A methionine on a helix of ferrous iron transport protein A, from Bacillota, offers an antibody something to grip: a flexible, oily side chain. The surrounding site mixes other nonpolar residues with charged ones, including several arginines.

The target sequence: MEGAKMPLRMAPLGEEVEIRRLAADEKVKRHLENLGLAVGQRVTVLSAEGGAVILRVKDGRMALDRQMSAGIFI

The starting antibody Fv: VH: EVQLVQSGAEVKKPGESLKISCKGSGYTFTNFPIGWVRQMPGKGLEWMGMINTKYSKKYYSEKFKVQVTISADKSISTAYLQWSSLKASDTAMYYCARTSETSVMAFAYWGQGTLVTVSS VL: DIVMTQTPLSLSVTPGQPASISCRSSQSLPPELSQLFTHWYLQKPGQSPQLLIYEVSNRASGVPDRFSGSGSGTDFTLKISRVEAEDVGVYYCMQFAYDTSTFGQGTKVEIK

The two are predicted to dock like this:
Amino acid sequence: MEGAKMPLRMAPLGEEVEIRRLAADEKVKRHLENLGLAVGQRVTVLSAEGGAVILRVKDGRMALDRQMSAGIFI
Amino acid sequence: EVQLVQSGAEVKKPGESLKISCKGSGYTFTNFPIGWVRQMPGKGLEWMGMINTKYSKKYYSEKFKVQVTISADKSISTAYLQWSSLKASDTAMYYCARTSETSVMAFAYWGQGTLVTVSS
Amino acid sequence: DIVMTQTPLSLSVTPGQPASISCRSSQSLPPELSQLFTHWYLQKPGQSPQLLIYEVSNRASGVPDRFSGSGSGTDFTLKISRVEAEDVGVYYCMQFAYDTSTFGQGTKVEIK
Repeated sequence: MEGAKMPLRMAPLGEEVEIRRLAADEKVKRHLENLGLAVGQRVTVLSAEGGAVILRVKDGRMALDRQMSAGIFI
Repeated sequence: EVQLVQSGAEVKKPGESLKISCKGSGYTFTNFPIGWVRQMPGKGLEWMGMINTKYSKKYYSEKFKVQVTISADKSISTAYLQWSSLKASDTAMYYCARTSETSVMAFAYWGQGTLVTVSS
Repeated sequence: DIVMTQTPLSLSVTPGQPASISCRSSQSLPPELSQLFTHWYLQKPGQSPQLLIYEVSNRASGVPDRFSGSGSGTDFTLKISRVEAEDVGVYYCMQFAYDTSTFGQGTKVEIK
């Protein structure tokens, strides 16, 4: 796969990207997956400030704080 | 093959401006951040900052954020490091580096370095 | 910015003997992040740096298996099981943290 693995918060705004890795303890990883943020899921970052992100997943939007977003990689 | 080719050595005087370049080839330039690393004579490596080449989002070490400007021109696959007013203490080797395909934010490819000498 | 502290700053090693270099981060990242964000580089005399170990313990392409990395939390170690003449140079740890990275001070490895 060509392309750097980078933190979700560094994604180009408005462009759809694919989650390629989750790095969190199992409880946090399961929580992220229950929110629809599993490896292979495509998301669009709408805003990224101070490590926090607002993103679109399918037809919904959600906000992740700095801690929740820190372990998501694209 | 991935290559980063930097502009040539510079000899400057204090107060002059300078813009050095790093041209990437052998890959899609906008798919990878480019970082800049300083090495003062006889000293270790210092991470200066990096640029997300697709969005031009810049990230600076606290030490360097008011001293240099990092930029890129994706139409010619080139990243830049520039000073508005050089100081003698800016005398150093400057490397550009590209991040890895396989790991998070590791520098897998490096330019040959640009020696900048600032003396009166 | 985080501070990465390497020890020792200089090593003089007889060929064939092991070497060990430590790196300590001033910031305690969650274990999963610290494992992803910690890398090692070698700068041989007169050359650009090269990636040696990525994500704590993975050898970069072409790196001999006498090099190994380990660690967690704030403490990371690079080991060379048998130092060879081609291993001379300065070794740096680097840790990425959120928006920025920091190199350690470097450990110069020489053959005595």

All structures and outcomes here are predicted by a model, not measured, and real binding may differ. HC and LC mark the antibody's heavy and light chains, each numbered sequentially, and residues without a prefix belong to the target. Each design is compared with the baseline, the best sequence so far.

At the start, HC Met50, HC Tyr59 and LC Phe96 gather around that methionine, Met10. HC Val104, LC Leu36 and LC Phe37 cover Phe73, while acidic LC residues pair with Arg9 and Arg21.

What does HC Y59H + LC Y98T do? Predicted affinity hardly moves. HC His59 still rests on Met10, but LC Thr98 gives up the tyrosine's contacts with Arg66 and Ala70 and its backbone hydrogen bond to Arg9. The salt bridge from LC Asp99 to Arg9 also goes, and the contacts do not explain why these losses cost so little.

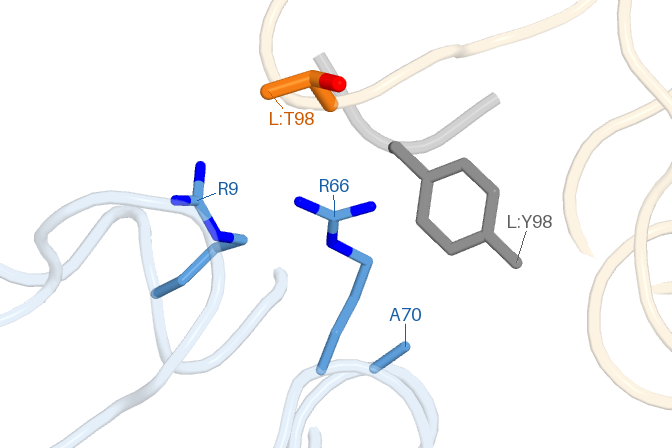
LC Y98T, with the old side chain in gray, the new one in orange, and target Arg9, Arg66 and Ala70 in blue. These views use one predicted model apiece and draw its polar contacts as dashes; a bond that most other predictions lack is treated as absent in the text.

How does HC S100L + LC E55K fare? It is far inferior by the score. HC Ser100 only grazes Ala4 and Lys5, whereas LC Glu55, in CDR-L2, forms a salt bridge with Arg21. The variant cannot be placed reliably. Repulsion between lysine and arginine is plausible, though the leucine may contribute.

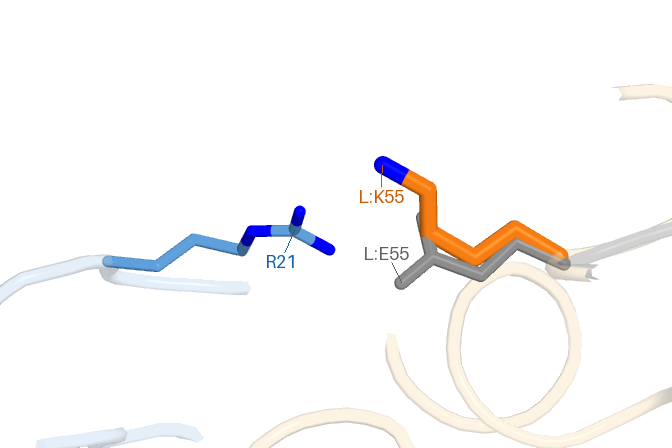
LC E55K beside Arg21, overlaid on the baseline pose.

What about LC D99T alone? Predicted affinity falls sharply, and the binding geometry becomes uncertain. Neutral threonine cannot replace this CDR-L3 aspartate's salt bridge to Arg9, which suggests that the charge matters, although the first design loses the bridge without penalty while keeping the aspartate.

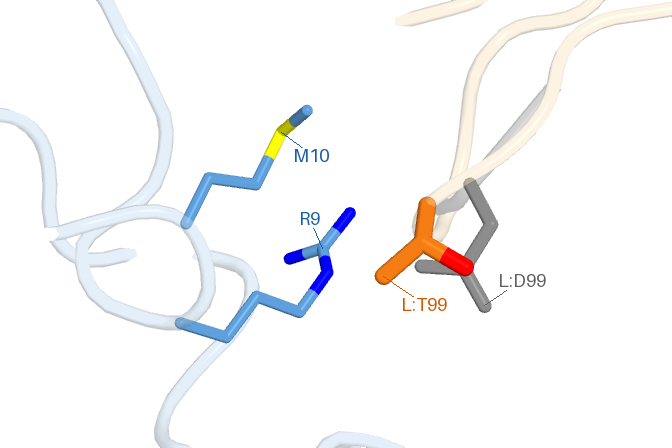
LC D99T with Arg9 and Met10.

What happens with HC S103D, in CDR-H3? The calculation disfavors it. The serine brushes Lys5, so an acid might seem a natural partner, but no dependable structure emerges to show a pairing or explain the decline.

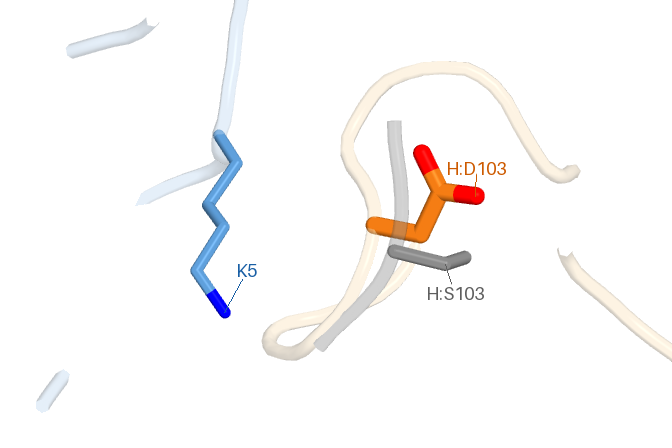
HC S103D near Lys5, overlaid on the baseline pose.

How does CDR-H2 take HC Y59K? The mutation is predicted to diminish binding. The tyrosine ring lies against Met10, and a charged lysine is probably a poorer neighbor for it, though the new arrangement is unresolved.

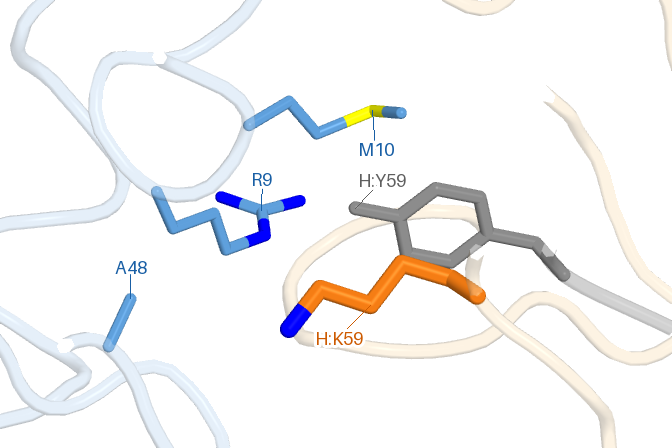
HC Y59K with Arg9, Met10 and Ala48.

And HC M50F + HC K57W, in the same loop? This design is inferior by the score. In the baseline, HC Met50 meets Met10 and HC Lys57 just reaches Ala48. Rigid rings may crowd this surface, but there is no trustworthy pose, and neither mutation is tested alone.

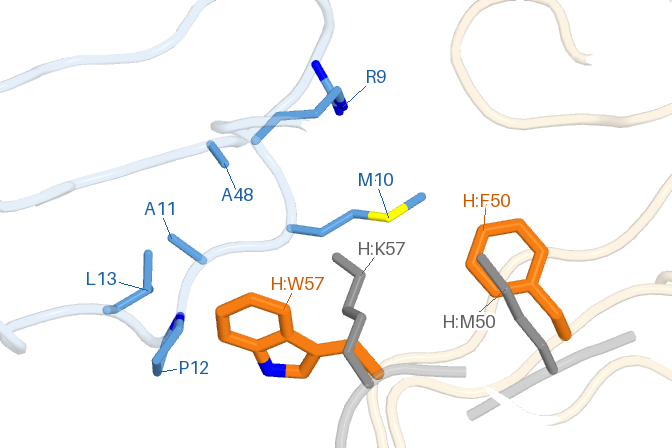
HC M50F + HC K57W with the stretch from Arg9 to Leu13, plus Ala48.

What comes of LC F37M + LC Y98D? Predicted affinity rises, and the pair becomes the baseline. LC Met37 keeps the contact with Phe73, while LC Asp98 drops the tyrosine's contacts and finds no stable partner. Elsewhere, HC Glu101 gains contact with Glu2 and a backbone hydrogen bond to Lys5, and HC Met105 reaches Met6. An acid may suit the neighborhood of Arg9 and Arg66, but either mutation could be responsible.

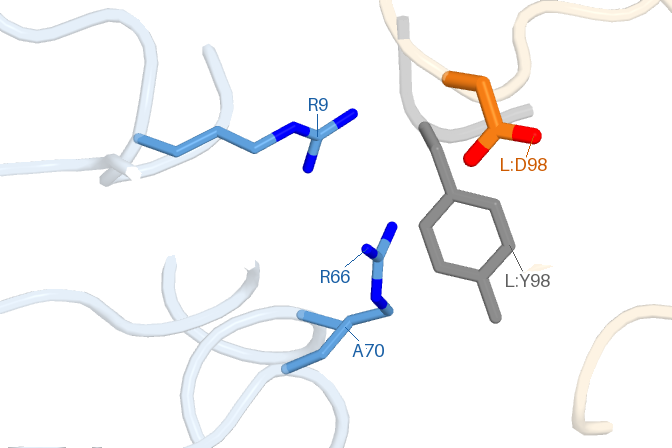
LC Y98D with Arg9, Arg66 and Ala70.

Does HC Y55W shift the balance? It is about level by the score and is not kept. Tryptophan retains Pro12, extends to Val17 and hydrogen bonds to Glu15. However, HC Lys54 loses its salt bridge to Glu15 and HC Glu101 loses its new contacts, so the gains and losses may cancel.

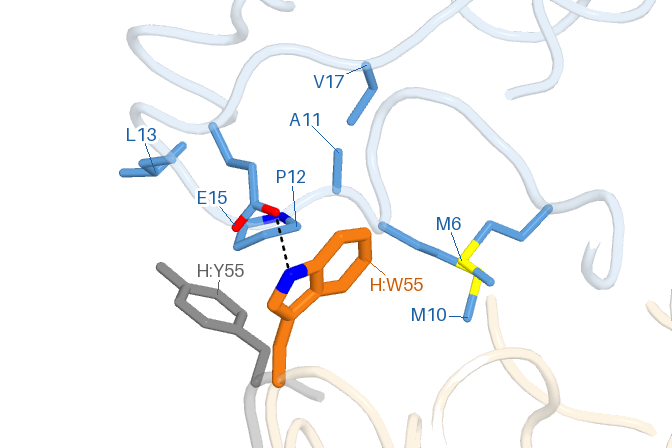
HC Y55W among target residues including Pro12, Glu15 and Val17.

What is the effect of HC T99L? It is predicted to boost binding and joins the baseline. Threonine at this CDR-H3 position scarcely reaches Ala4, while the longer, nonpolar leucine settles against it. HC Val104 also gains contact with Lys5. Better packing seems to outweigh losing the same HC Lys54 and HC Glu101 interactions as in the previous design.

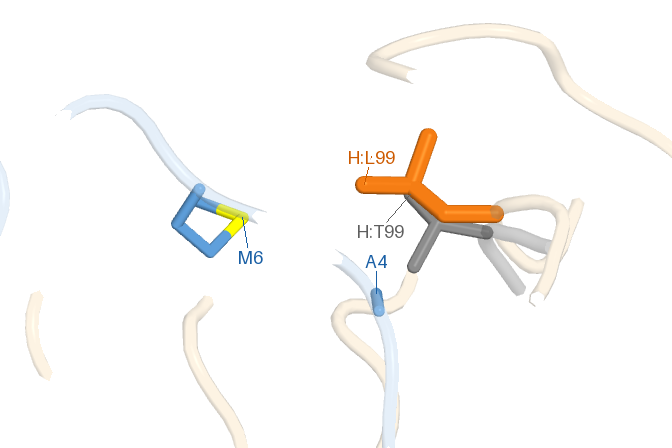
HC T99L with Ala4 and Met6.

How does LC E32F play out in CDR-L1? Predicted binding is essentially unchanged, so the glutamate stays. Phenylalanine still lies along Ala24 and Asp25, but loses Ala23 and cannot make the hydrogen bond to the Asp25 backbone. That bond appears dispensable.

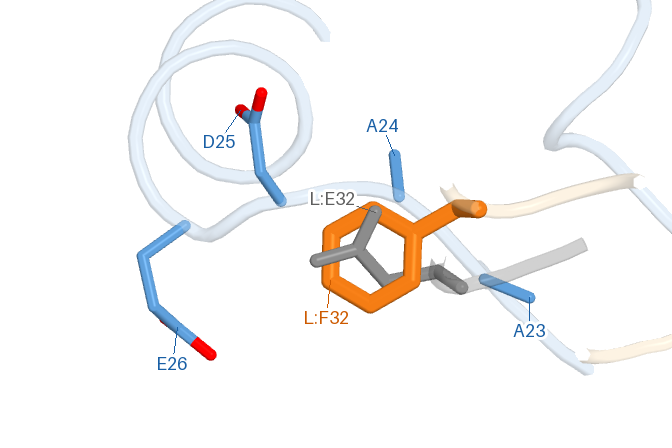
LC E32F beside the stretch from Ala23 to Glu26.

Where does HC Y59I + HC T102R land? The calculation has no clear preference, and the baseline stands. Isoleucine keeps nonpolar contact with Met10 but lacks the hydrogen bond that the tyrosine now makes to its backbone. New bonds from HC Lys57 to the Arg9 and Ala11 backbones may compensate. HC Arg102 trades a glancing touch on Lys5 for no lasting contact.

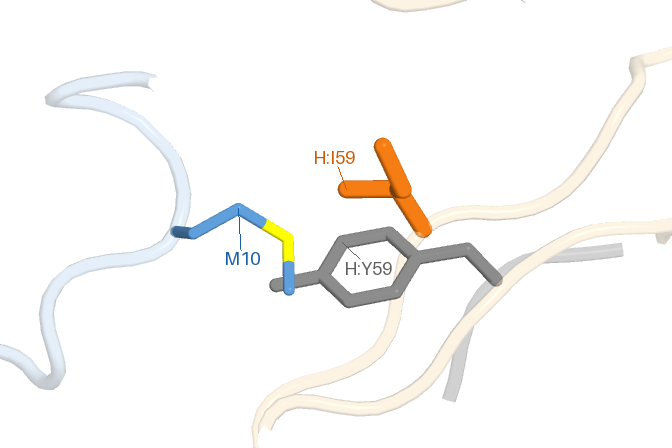
HC Y59I next to Met10.

What of HC E101Y + LC M37F, which restores the original LC phenylalanine? Predicted affinity holds steady, and neither mutation is carried forward. The tyrosine sits more firmly on Glu2 than the glutamate does, and either side chain at LC position 37 meets Phe73. Against that, the LC Asp99 bridge to Arg9 disappears, as does some packing on Met10 and Lys5.

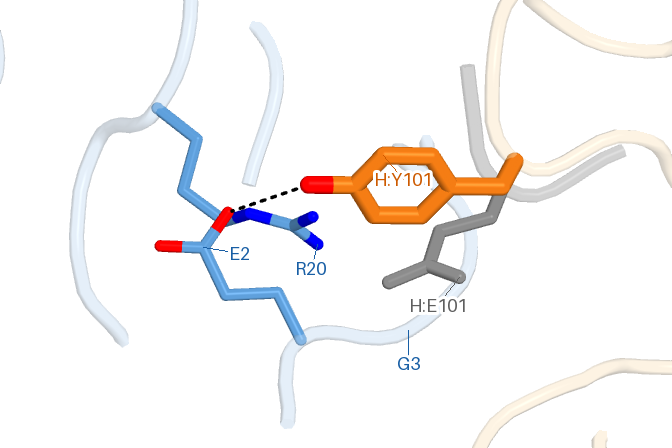
HC E101Y with Glu2, Gly3 and Arg20.

How does LC V56A + LC D98E compare? The calculation favors it, making it the new baseline. By this stage LC Asp98 has a salt bridge to Arg66, which glutamate preserves, while LC position 56 has no steady contact before or after. The longer acid may reach Arg66 more comfortably, but the contacts show no clear gain, and the alanine's share is unknown.

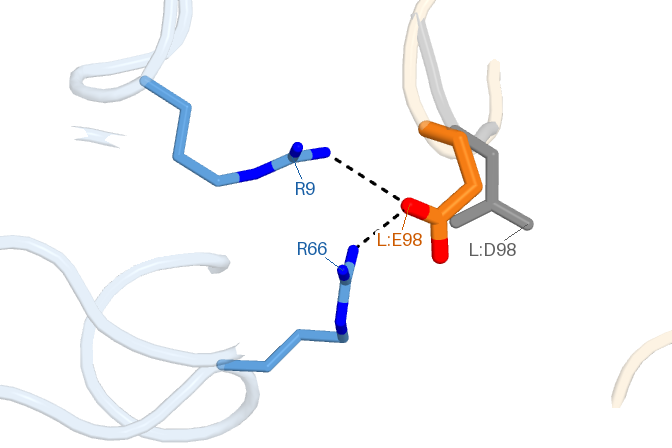
LC D98E with Arg9 and Arg66.

What follows from HC P33Y + LC L36E? Predicted affinity falls steeply. HC Tyr33 keeps Met6 and adds Met10, but nearby HC Asn31 loses its backbone hydrogen bond with Ala4. LC Glu36 gains a salt bridge to Arg21 while abandoning the leucine's contact with Phe73. Either disturbing CDR-H1 or uncovering the aromatic ring could outweigh the additions.

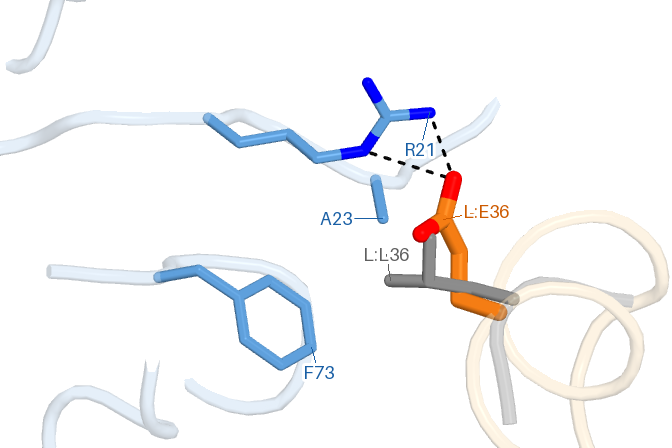
LC L36E with Arg21, Ala23 and Phe73.

What does HC S100Y + LC L36W bring? It is strongly disfavored by the calculation. Tryptophan keeps Arg21 and Phe73 and spreads across Leu22 to Ala24, while HC Tyr100 loses the serine's faint touch on Ala4. The LC Glu98 bridge to Arg66 breaks, and LC Asp99 leaves Met10. Added bulk at either position may push the partners out of alignment.

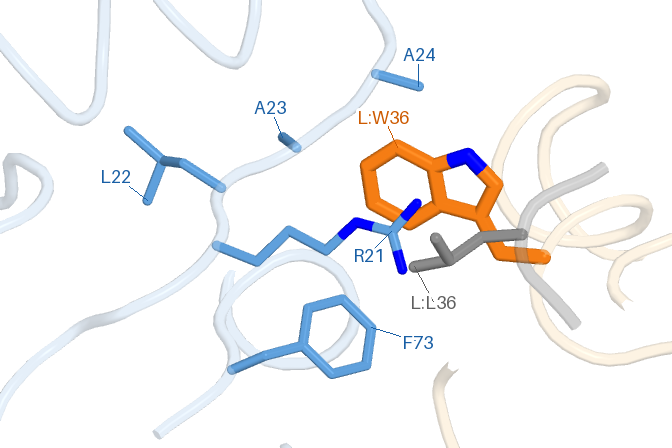
LC L36W with Phe73 and the stretch from Arg21 to Ala24.

How about HC Y59E + HC T102R? The pair is predicted to diminish binding. Glutamate still contacts Met10 and the arginine again finds no steady partner, while LC Leu36 slips off Arg21. Since HC T102R is tolerated alongside isoleucine on an earlier baseline, a charge beside Met10 is the likelier cause.

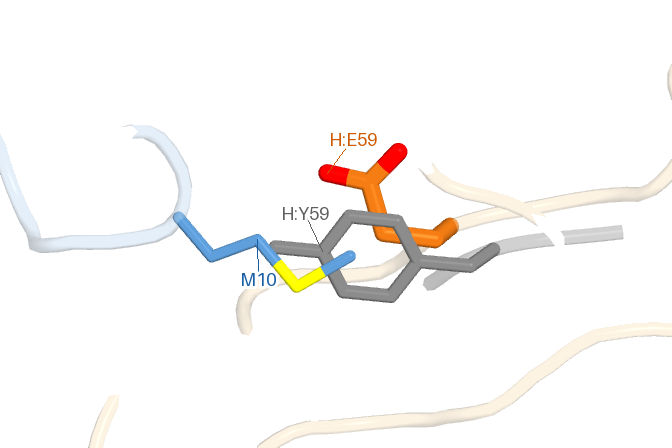
HC Y59E next to Met10.

The best design overall carries HC T99L + LC F37M + LC V56A + LC Y98E. It is far superior to the start by the score, and its interface is predicted with confidence.

Its sequence: VH: EVQLVQSGAEVKKPGESLKISCKGSGYTFTNFPIGWVRQMPGKGLEWMGMINTKYSKKYYSEKFKVQVTISADKSISTAYLQWSSLKASDTAMYYCARLSETSVMAFAYWGQGTLVTVSS VL: DIVMTQTPLSLSVTPGQPASISCRSSQSLPPELSQLMTHWYLQKPGQSPQLLIYEASNRASGVPDRFSGSGSGTDFTLKISRVEAEDVGVYYCMQFAEDTSTFGQGTKVEIK

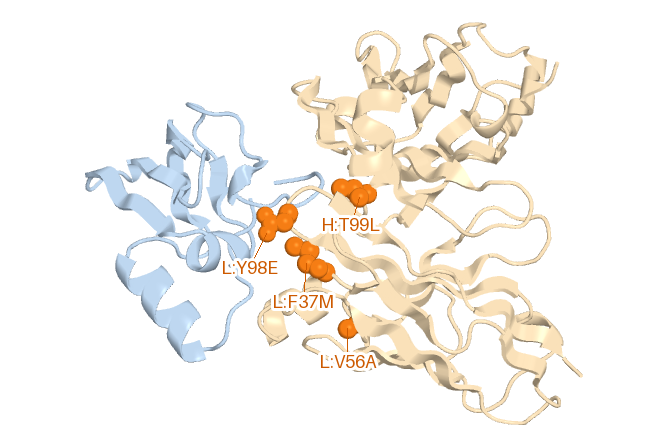
The final complex, with the target in pale blue, the antibody in pale orange and side chains that differ from the start as orange spheres.

For this target, the predictions favor well-fitted nonpolar side chains flanked by acids. Met10 is held by HC Met50, LC Phe96 and an uncharged residue at HC position 59. Phe73 takes HC Val104, LC Leu33, LC Leu36 and methionine or phenylalanine at LC position 37. Near the target's N-terminus, HC Pro33 meets Met6, the HC Asn31 backbone bonds to Ala4, and leucine is preferred over threonine at HC position 99. LC Glu55, LC Glu98 and LC Asp99 answer Arg21, Arg66 and Arg9, respectively.

The predictions disfavor a charge of either sign at HC position 59, and designs that remove the acid at LC position 55 or 99. Replacing LC Leu36 or enlarging HC positions 33, 50 or 100 also looks risky, although that evidence comes from paired mutations. Extra contacts alone are a poor guide to predicted affinity, so each is best weighed against what it displaces.